The target was an amidase from an unclassified Pseudonocardia, possibly a single domain of it: MSVITKLRSEVDVVLTRLAAARAAGLPYETYLHRAHLQDLMDTAARHGVDPDTWVDRSTLPLPTLTDP

The starting antibody Fv, numbered sequentially along each chain (heavy residues prefixed H:, light residues L:, target residues unprefixed), was: VH: EVQLVESGGGLVQPGGSLRLSCAASGFTVSKRVIHWVRQAPGKGLEWVAGIIPEGGLIYYADSVKGRFTISADTSKNTAYLQMNSLRAEDTAVYYCARANVSLEGAMEYWGQGTLVTVSS VL: DIQMTQSPSSLSASVGDRVTITCRASQFVYSYNLAWYQQKPGKAPKLLIYGASNLQSGVPSRFSGSGSGTDFTLTISSLQPEDFATYYCQQHGSFPLTFGQGTKVEIK

All structures and effects on binding described here were predicted by computer, not measured.

The first design carried H:E54I in CDR-H2, and predicted affinity fell. H:Glu54 had rested against Leu65 in a target loop, whereas the isoleucine lay against Tyr31 and Thr64. These new contacts did not compensate, perhaps because the site suited a flexible, polar side chain better than a branched hydrocarbon. The starting Fv remained the current lead.

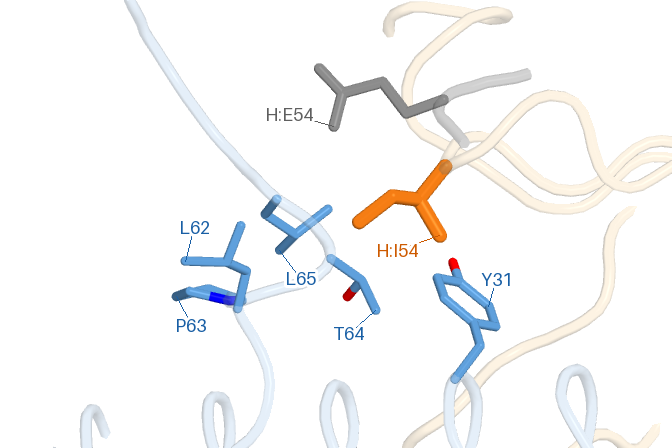
H:E54I is shown near Tyr31, Thr64 and Leu65, with the old side chain in gray, the new one in orange and target residues in blue. Here and below, any dashes link polar atoms that lie close in one sampled model; only those that persist from model to model count as bonds in the text.

The mutation L:N33R, in CDR-L1, left predicted affinity about the same. L:Asn33 had formed a hydrogen bond with Glu29 on a target helix. Arginine made a salt bridge to that carboxylate, touched Leu32 and hydrogen-bonded to His33. Elsewhere, however, the hydrogen bond from H:His35 to Tyr28 disappeared, which may have offset the gains. The mutation was not kept.

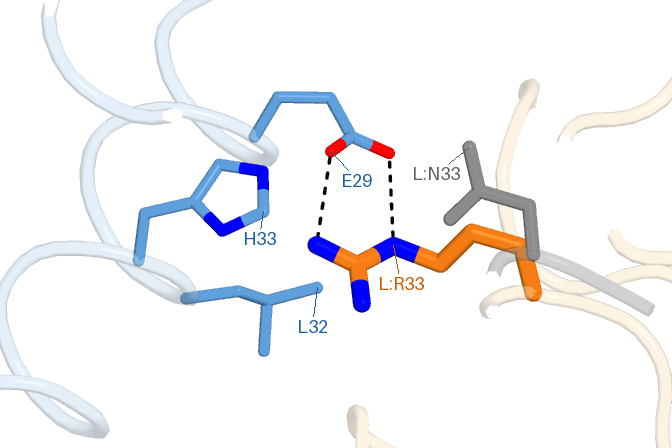
L:N33R is shown with Glu29, Leu32 and His33 of the target.

For L:Y30N, also in CDR-L1, the predicted effect was positive. The tyrosine had made no consistent contact with the target, and the asparagine only grazed Glu29. In the heavy chain, H:Glu54 gained a salt bridge to Arg34. So little changed at the mutated site that any benefit may have been indirect, through the way the loop or the whole Fv settled. This design became the current lead.

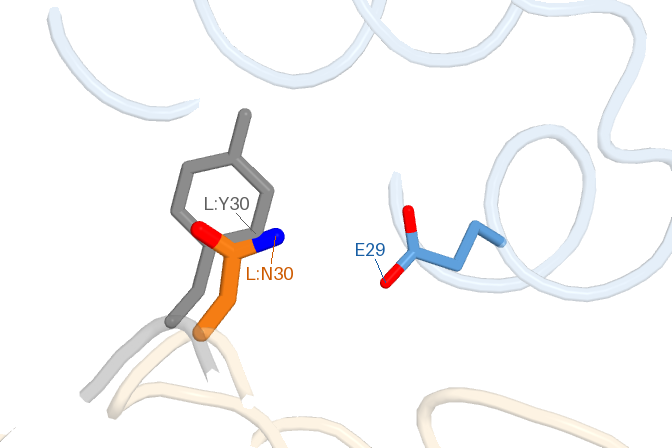
L:Y30N is shown beside the target's Glu29.

The next design introduced H:S102N into CDR-H3 and was expected to hurt binding. Like the serine, the asparagine hydrogen-bonded to Asp39, and it also pressed against that residue. H:His35 and L:Leu97 gained nonpolar contact with Tyr28, while H:Leu57 lost Pro27. The larger amide may have nudged the Fv out of position, suggesting that a small hydroxyl was the better partner for Asp39. Serine was retained.

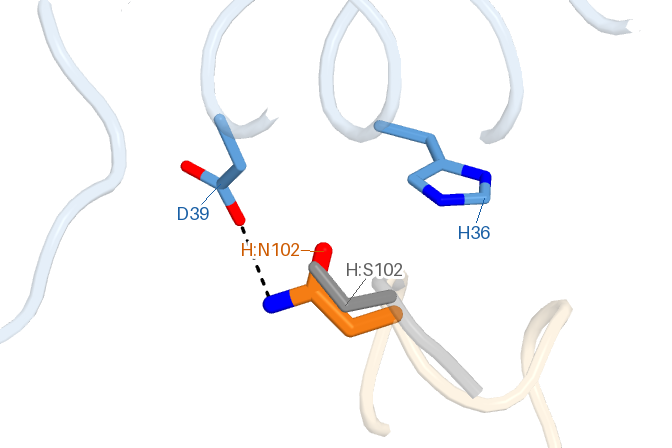
H:S102N is shown with the target's His36 and Asp39.

With H:Y59G in CDR-H2, predicted affinity hardly moved. Glycine gave up the contact that H:Tyr59 had made with Tyr28, but H:His35 and L:Leu97 closed against that ring, possibly making up for it. H:Pro53 and H:Glu54 also lost touch with Tyr31, and the Arg34 salt bridge opened. The tyrosine appeared dispensable, but removing it offered no advantage, so it stayed.

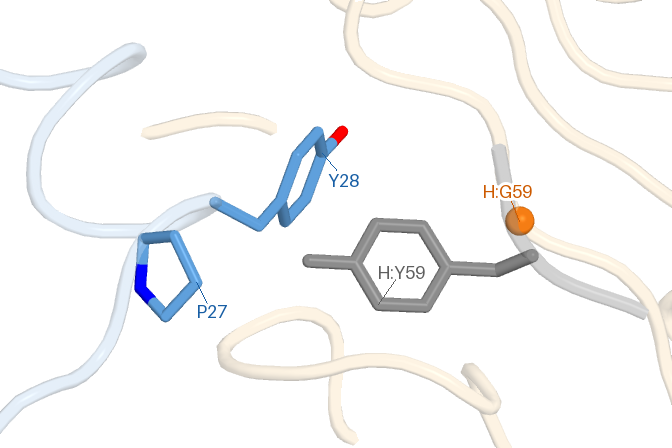
H:Y59G is shown near Pro27 and Tyr28 of the target.

Lengthening the amide at light-chain position 30 with L:N30Q had a roughly neutral predicted effect. The faint contact with Glu29 vanished, as did the salt bridge between H:Glu54 and Arg34. Both had arrived with L:Y30N, so their loss at little cost suggested that neither explained the earlier gain. Replacing the aromatic ring with a polar group may have mattered more. The current lead kept L:Asn30.

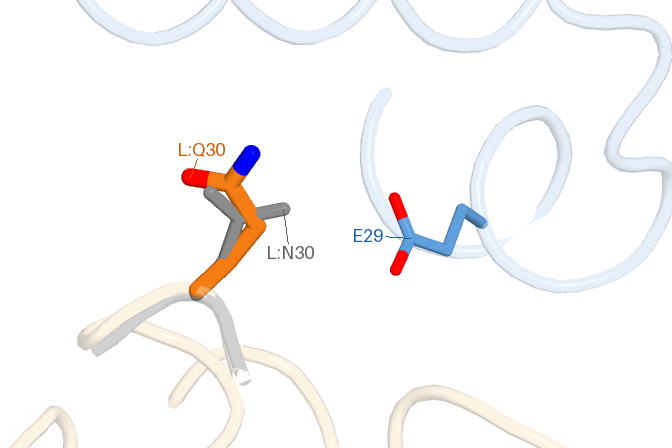
L:N30Q is shown next to the target's Glu29.

Predicted affinity fell with L:N33A. Alanine could not reproduce the hydrogen bond from L:Asn33 to Glu29 and only brushed the glutamate. A new hydrogen bond between neighboring L:Tyr32 and His33 did not make up the difference. Since arginine had been tolerated here, the position seemed to need a side chain able to donate a hydrogen bond to the carboxylate. The mutation was dropped.

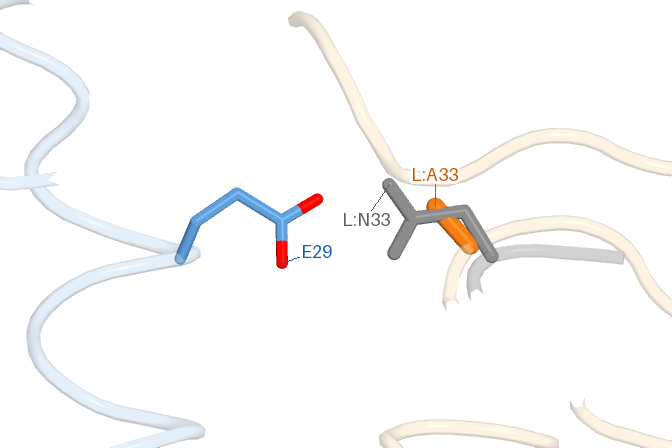
L:N33A is shown with Glu29 of the target.

The CDR-H2 mutation H:L57I had a negative predicted effect. Leucine had lain against Pro27, but isoleucine found no lasting partner on the target, and the Arg34 salt bridge was lost as well. The two side chains are equally large and similarly hydrophobic, so shape was the likely cause: isoleucine branches closer to the backbone and may have been unable to reach the proline ring. Leucine was kept.

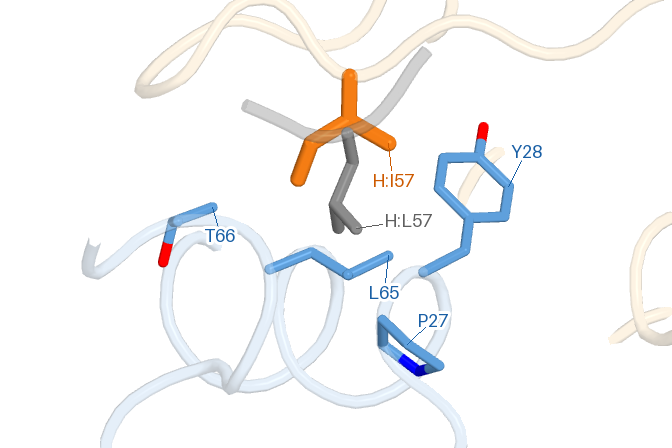
H:L57I is shown among the target's Pro27, Tyr28, Leu65 and Thr66.

One design combined H:E54V with L:N33F, and its predicted affinity fell. In the current lead, H:Glu54 touched Tyr31 and paired with Arg34; valine contacted Tyr31 and Thr64 but had no charge to offer. Phenylalanine replaced the hydrogen bond to Glu29 with nonpolar contacts to Glu29, Leu32 and His33. Meanwhile H:Val33 lost Tyr28 and H:Leu57 lost Pro27. Both mutations traded polar groups for hydrophobic ones, and this design could not apportion the cost between them. Neither was kept.

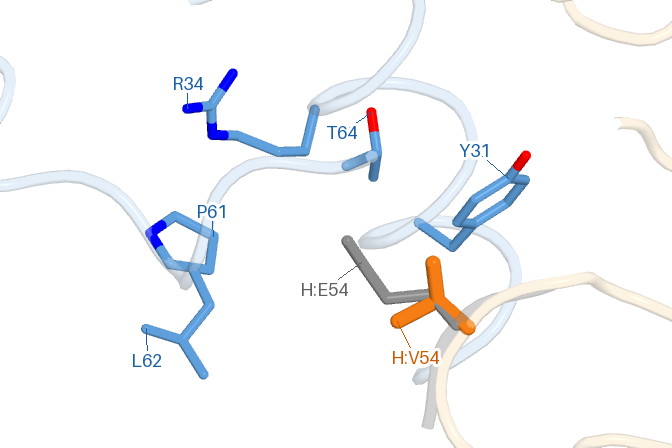
H:E54V is shown with the target's Tyr31, Arg34 and Thr64.

On its own, L:N33F was also expected to hurt. The ring lay against Glu29 and Leu32, leaving the carboxylate without its hydrogen bond from this position. H:Glu104 gained hydrogen bonds to His33 and His36, but H:Val33 lost contact with Tyr28, H:His35 lost its hydrogen bond to that residue, and H:Val101 parted from His36. Small and large nonpolar side chains had now both fallen short, supporting the need for a donor. L:Asn33 stayed.

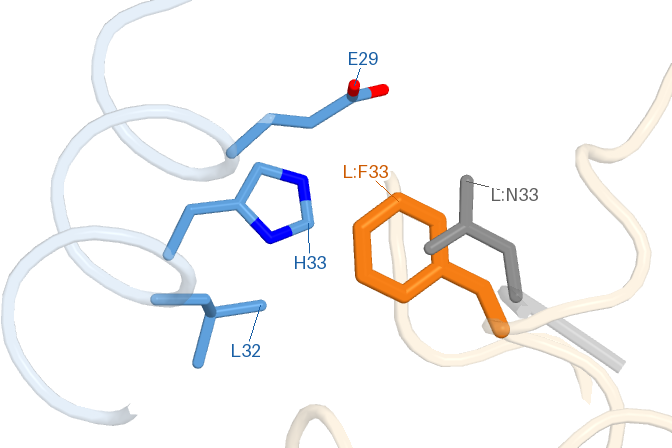
L:N33F is shown against Glu29, Leu32 and His33 of the target.

In CDR-H3, H:V101N lowered predicted affinity. Valine had covered both Ala35 and His36, adjacent residues on the target helix, while asparagine reached only Ala35. An amide placed against a methyl group gives up contact with water without gaining a hydrogen bond, which may explain why this patch favored the hydrophobic residue. The current lead was unchanged.

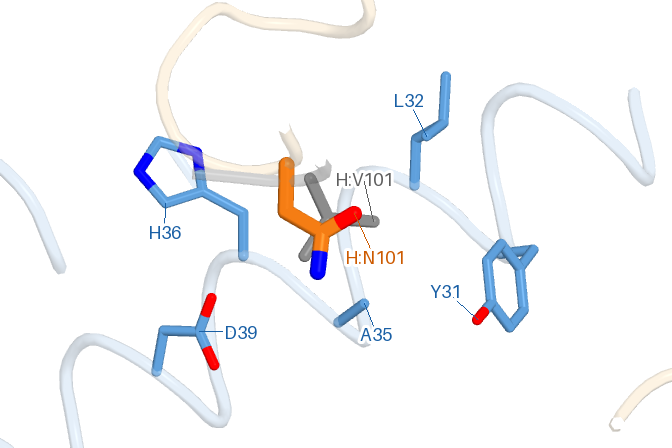
H:V101N is shown with nearby target residues, including Ala35, His36 and Asp39.

The predicted effect of H:G105D, farther along CDR-H3, was strongly negative. Glycine had just skimmed Leu32, and with aspartate the Fv could no longer be placed reliably on the target, so no new contacts could be assigned. There may have been no room for a side chain, or the loop may have needed a backbone conformation that glycine adopts most easily. The mutation was discarded.

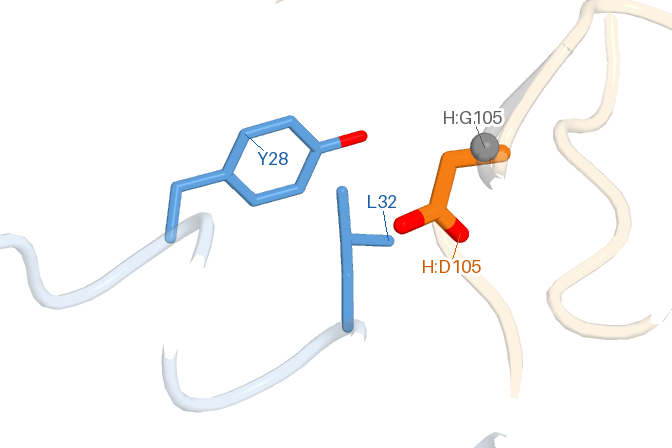
H:G105D is shown laid onto the earlier design's pose, near the target's Tyr28 and Leu32.

With H:H35Y in CDR-H1, predicted affinity fell sharply. Tyrosine still hydrogen-bonded to Tyr28, as histidine had, and H:Lys31 gained a backbone hydrogen bond to Tyr31. However, H:Pro53 and H:Glu54 came away from Tyr31, and the Arg34 salt bridge broke. Those same losses had been tolerated with H:Y59G, so they did not account for the drop. The longer ring may have fitted poorly beside Tyr28, and histidine was retained.

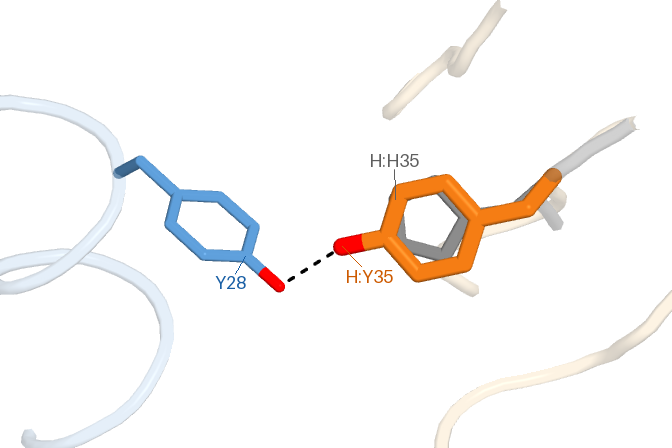
H:H35Y is shown with the target's Tyr28.

A design pairing L:Y32P in CDR-L1 with L:F95L in CDR-L3 was expected to hurt binding. L:Tyr32 had spanned Arg17, Glu29 and His33, of which proline kept only Arg17. Leucine preserved the phenylalanine's contact with Tyr28. The Fv shifted on the target: H:Val101 met Leu32 and L:Leu97 met Tyr28, while H:Arg32 lost its salt bridge to Asp67 and H:Pro53 and H:Glu54 left Tyr31. Losing the broad tyrosine ring was a plausible cause, but neither mutation was tested alone. Both were set aside.

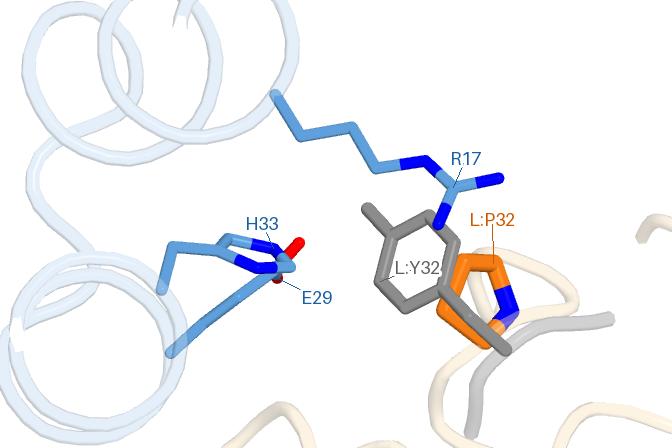
L:Y32P is shown with Arg17, Glu29 and His33 of the target.

The mutation H:G105T brought a large fall in predicted affinity. In place of glycine's light touch on Leu32, threonine gave a complex too uncertain to interpret. Because an uncharged side chain had much the same effect as aspartate, charge alone was an unlikely explanation. Crowding or backbone strain fitted both results, and the current lead kept its glycine.

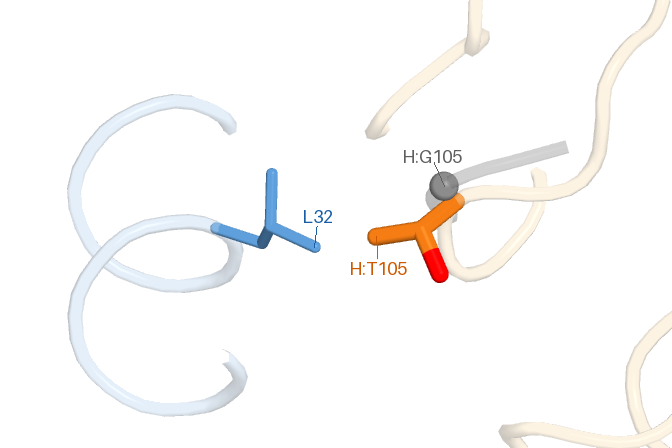
H:G105T is shown near the target's Leu32.

In CDR-H1, H:R32W had a negative predicted effect. Arginine had formed a salt bridge with Asp67, near the target's C terminus, whereas tryptophan made no stable contact. H:Pro53 and H:Glu54 again lost Tyr31, and H:Glu54 lost Arg34. A bulky, neutral ring was probably a poor substitute for a flexible cation near this acidic tail. The mutation was not carried forward.

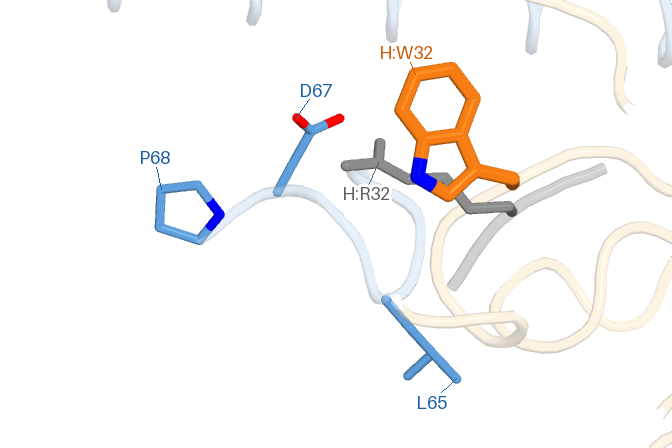
H:R32W is shown near Leu65, Asp67 and Pro68 of the target.

With L:F95P in CDR-L3, predicted affinity rose. Proline lay against Tyr28 as phenylalanine had, and H:Glu104 gained hydrogen bonds to His33 and His36. The contacts of H:Pro53 and H:Glu54 with Tyr31 were lost, along with the Arg34 salt bridge. Proline's compact ring stacks well on aromatic side chains and restricts the backbone, so it may have steadied the loop while preserving the contact. This design became the current lead.

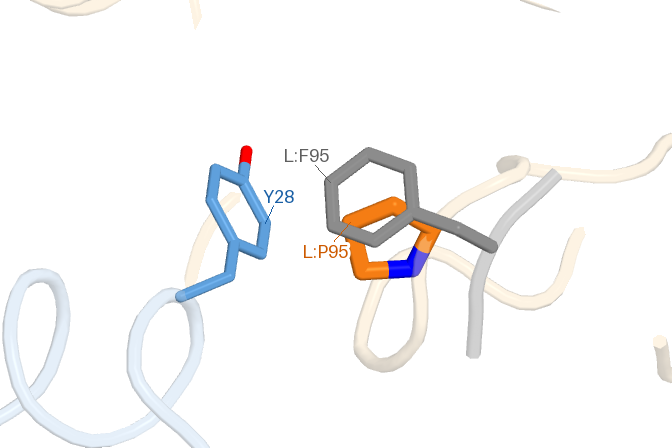
L:F95P is shown against the target's Tyr28.

Together, H:G55A in CDR-H2 and L:S94N in CDR-L3 were expected to help. Glycine had only grazed Thr64, while alanine settled against Tyr31. Neighboring H:Glu54 gained a hydrogen bond to Tyr31 and contacts with both Tyr31 and Thr64. In the light chain, serine had made no persistent contact, but asparagine touched Leu26 in a target loop and formed a backbone hydrogen bond with Glu29. Either mutation, or both, could have supplied the gain, and both were carried forward.

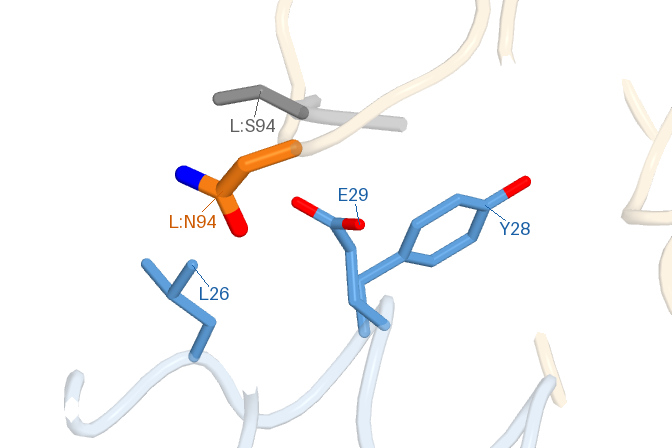
L:S94N is shown with Leu26, Tyr28 and Glu29 of the target.

That design was the best overall. It carried H:G55A, L:Y30N, L:S94N and L:F95P, its interface was modelled with confidence, and its predicted affinity was far higher than that of the starting Fv.

Its sequence was: VH: EVQLVESGGGLVQPGGSLRLSCAASGFTVSKRVIHWVRQAPGKGLEWVAGIIPEAGLIYYADSVKGRFTISADTSKNTAYLQMNSLRAEDTAVYYCARANVSLEGAMEYWGQGTLVTVSS VL: DIQMTQSPSSLSASVGDRVTITCRASQFVNSYNLAWYQQKPGKAPKLLIYGASNLQSGVPSRFSGSGSGTDFTLTISSLQPEDFATYYCQQHGNPPLTFGQGTKVEIK

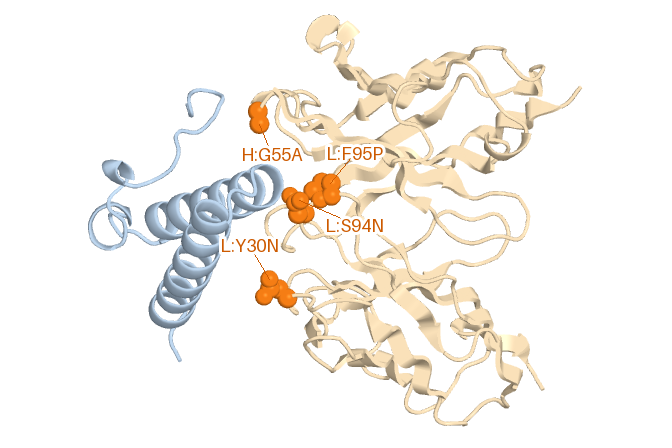
The whole final complex is shown with the target in pale blue, the binder in pale orange and the side chains that differ from the start as orange spheres.

Overall, the predictions favored a binder that enclosed the helical face around Tyr28 and Tyr31 with closely fitting side chains. Tyr28 was surrounded by H:Val33, H:Ile52, H:Tyr59 and L:Pro95, with a hydrogen bond from H:His35, although H:Tyr59 appeared dispensable. Tyr31 was met by H:Val33, H:Ile52, H:Ala55 and the polar H:Glu54. Beside these, Pro27 favored leucine at H:57, and Ala35 favored the hydrophobic valine at H:101.

Around this center, the predictions favored polar partners for charged target residues: a hydrogen-bond donor at L:33 for Glu29 and a small hydroxyl at H:102 for Asp39. H:Glu104 paired with Arg17, and the ring of L:Tyr32 covered Arg17 and His33. At the edges, an amide was preferred to tyrosine at L:30, L:Asn94 reached Leu26, and H:Lys31 rested on Leu65. Arginine was preferred to tryptophan at H:32, though its salt bridge was absent from the final model.

The changes to avoid, according to the predictions, were above all a side chain in place of H:Gly105 and the longer tyrosine in place of H:His35, followed by nonpolar replacements at H:54 or L:33. Extra contacts alone did not reliably raise predicted affinity; the target appeared to favor compact side chains that filled the available space while leaving its polar groups paired.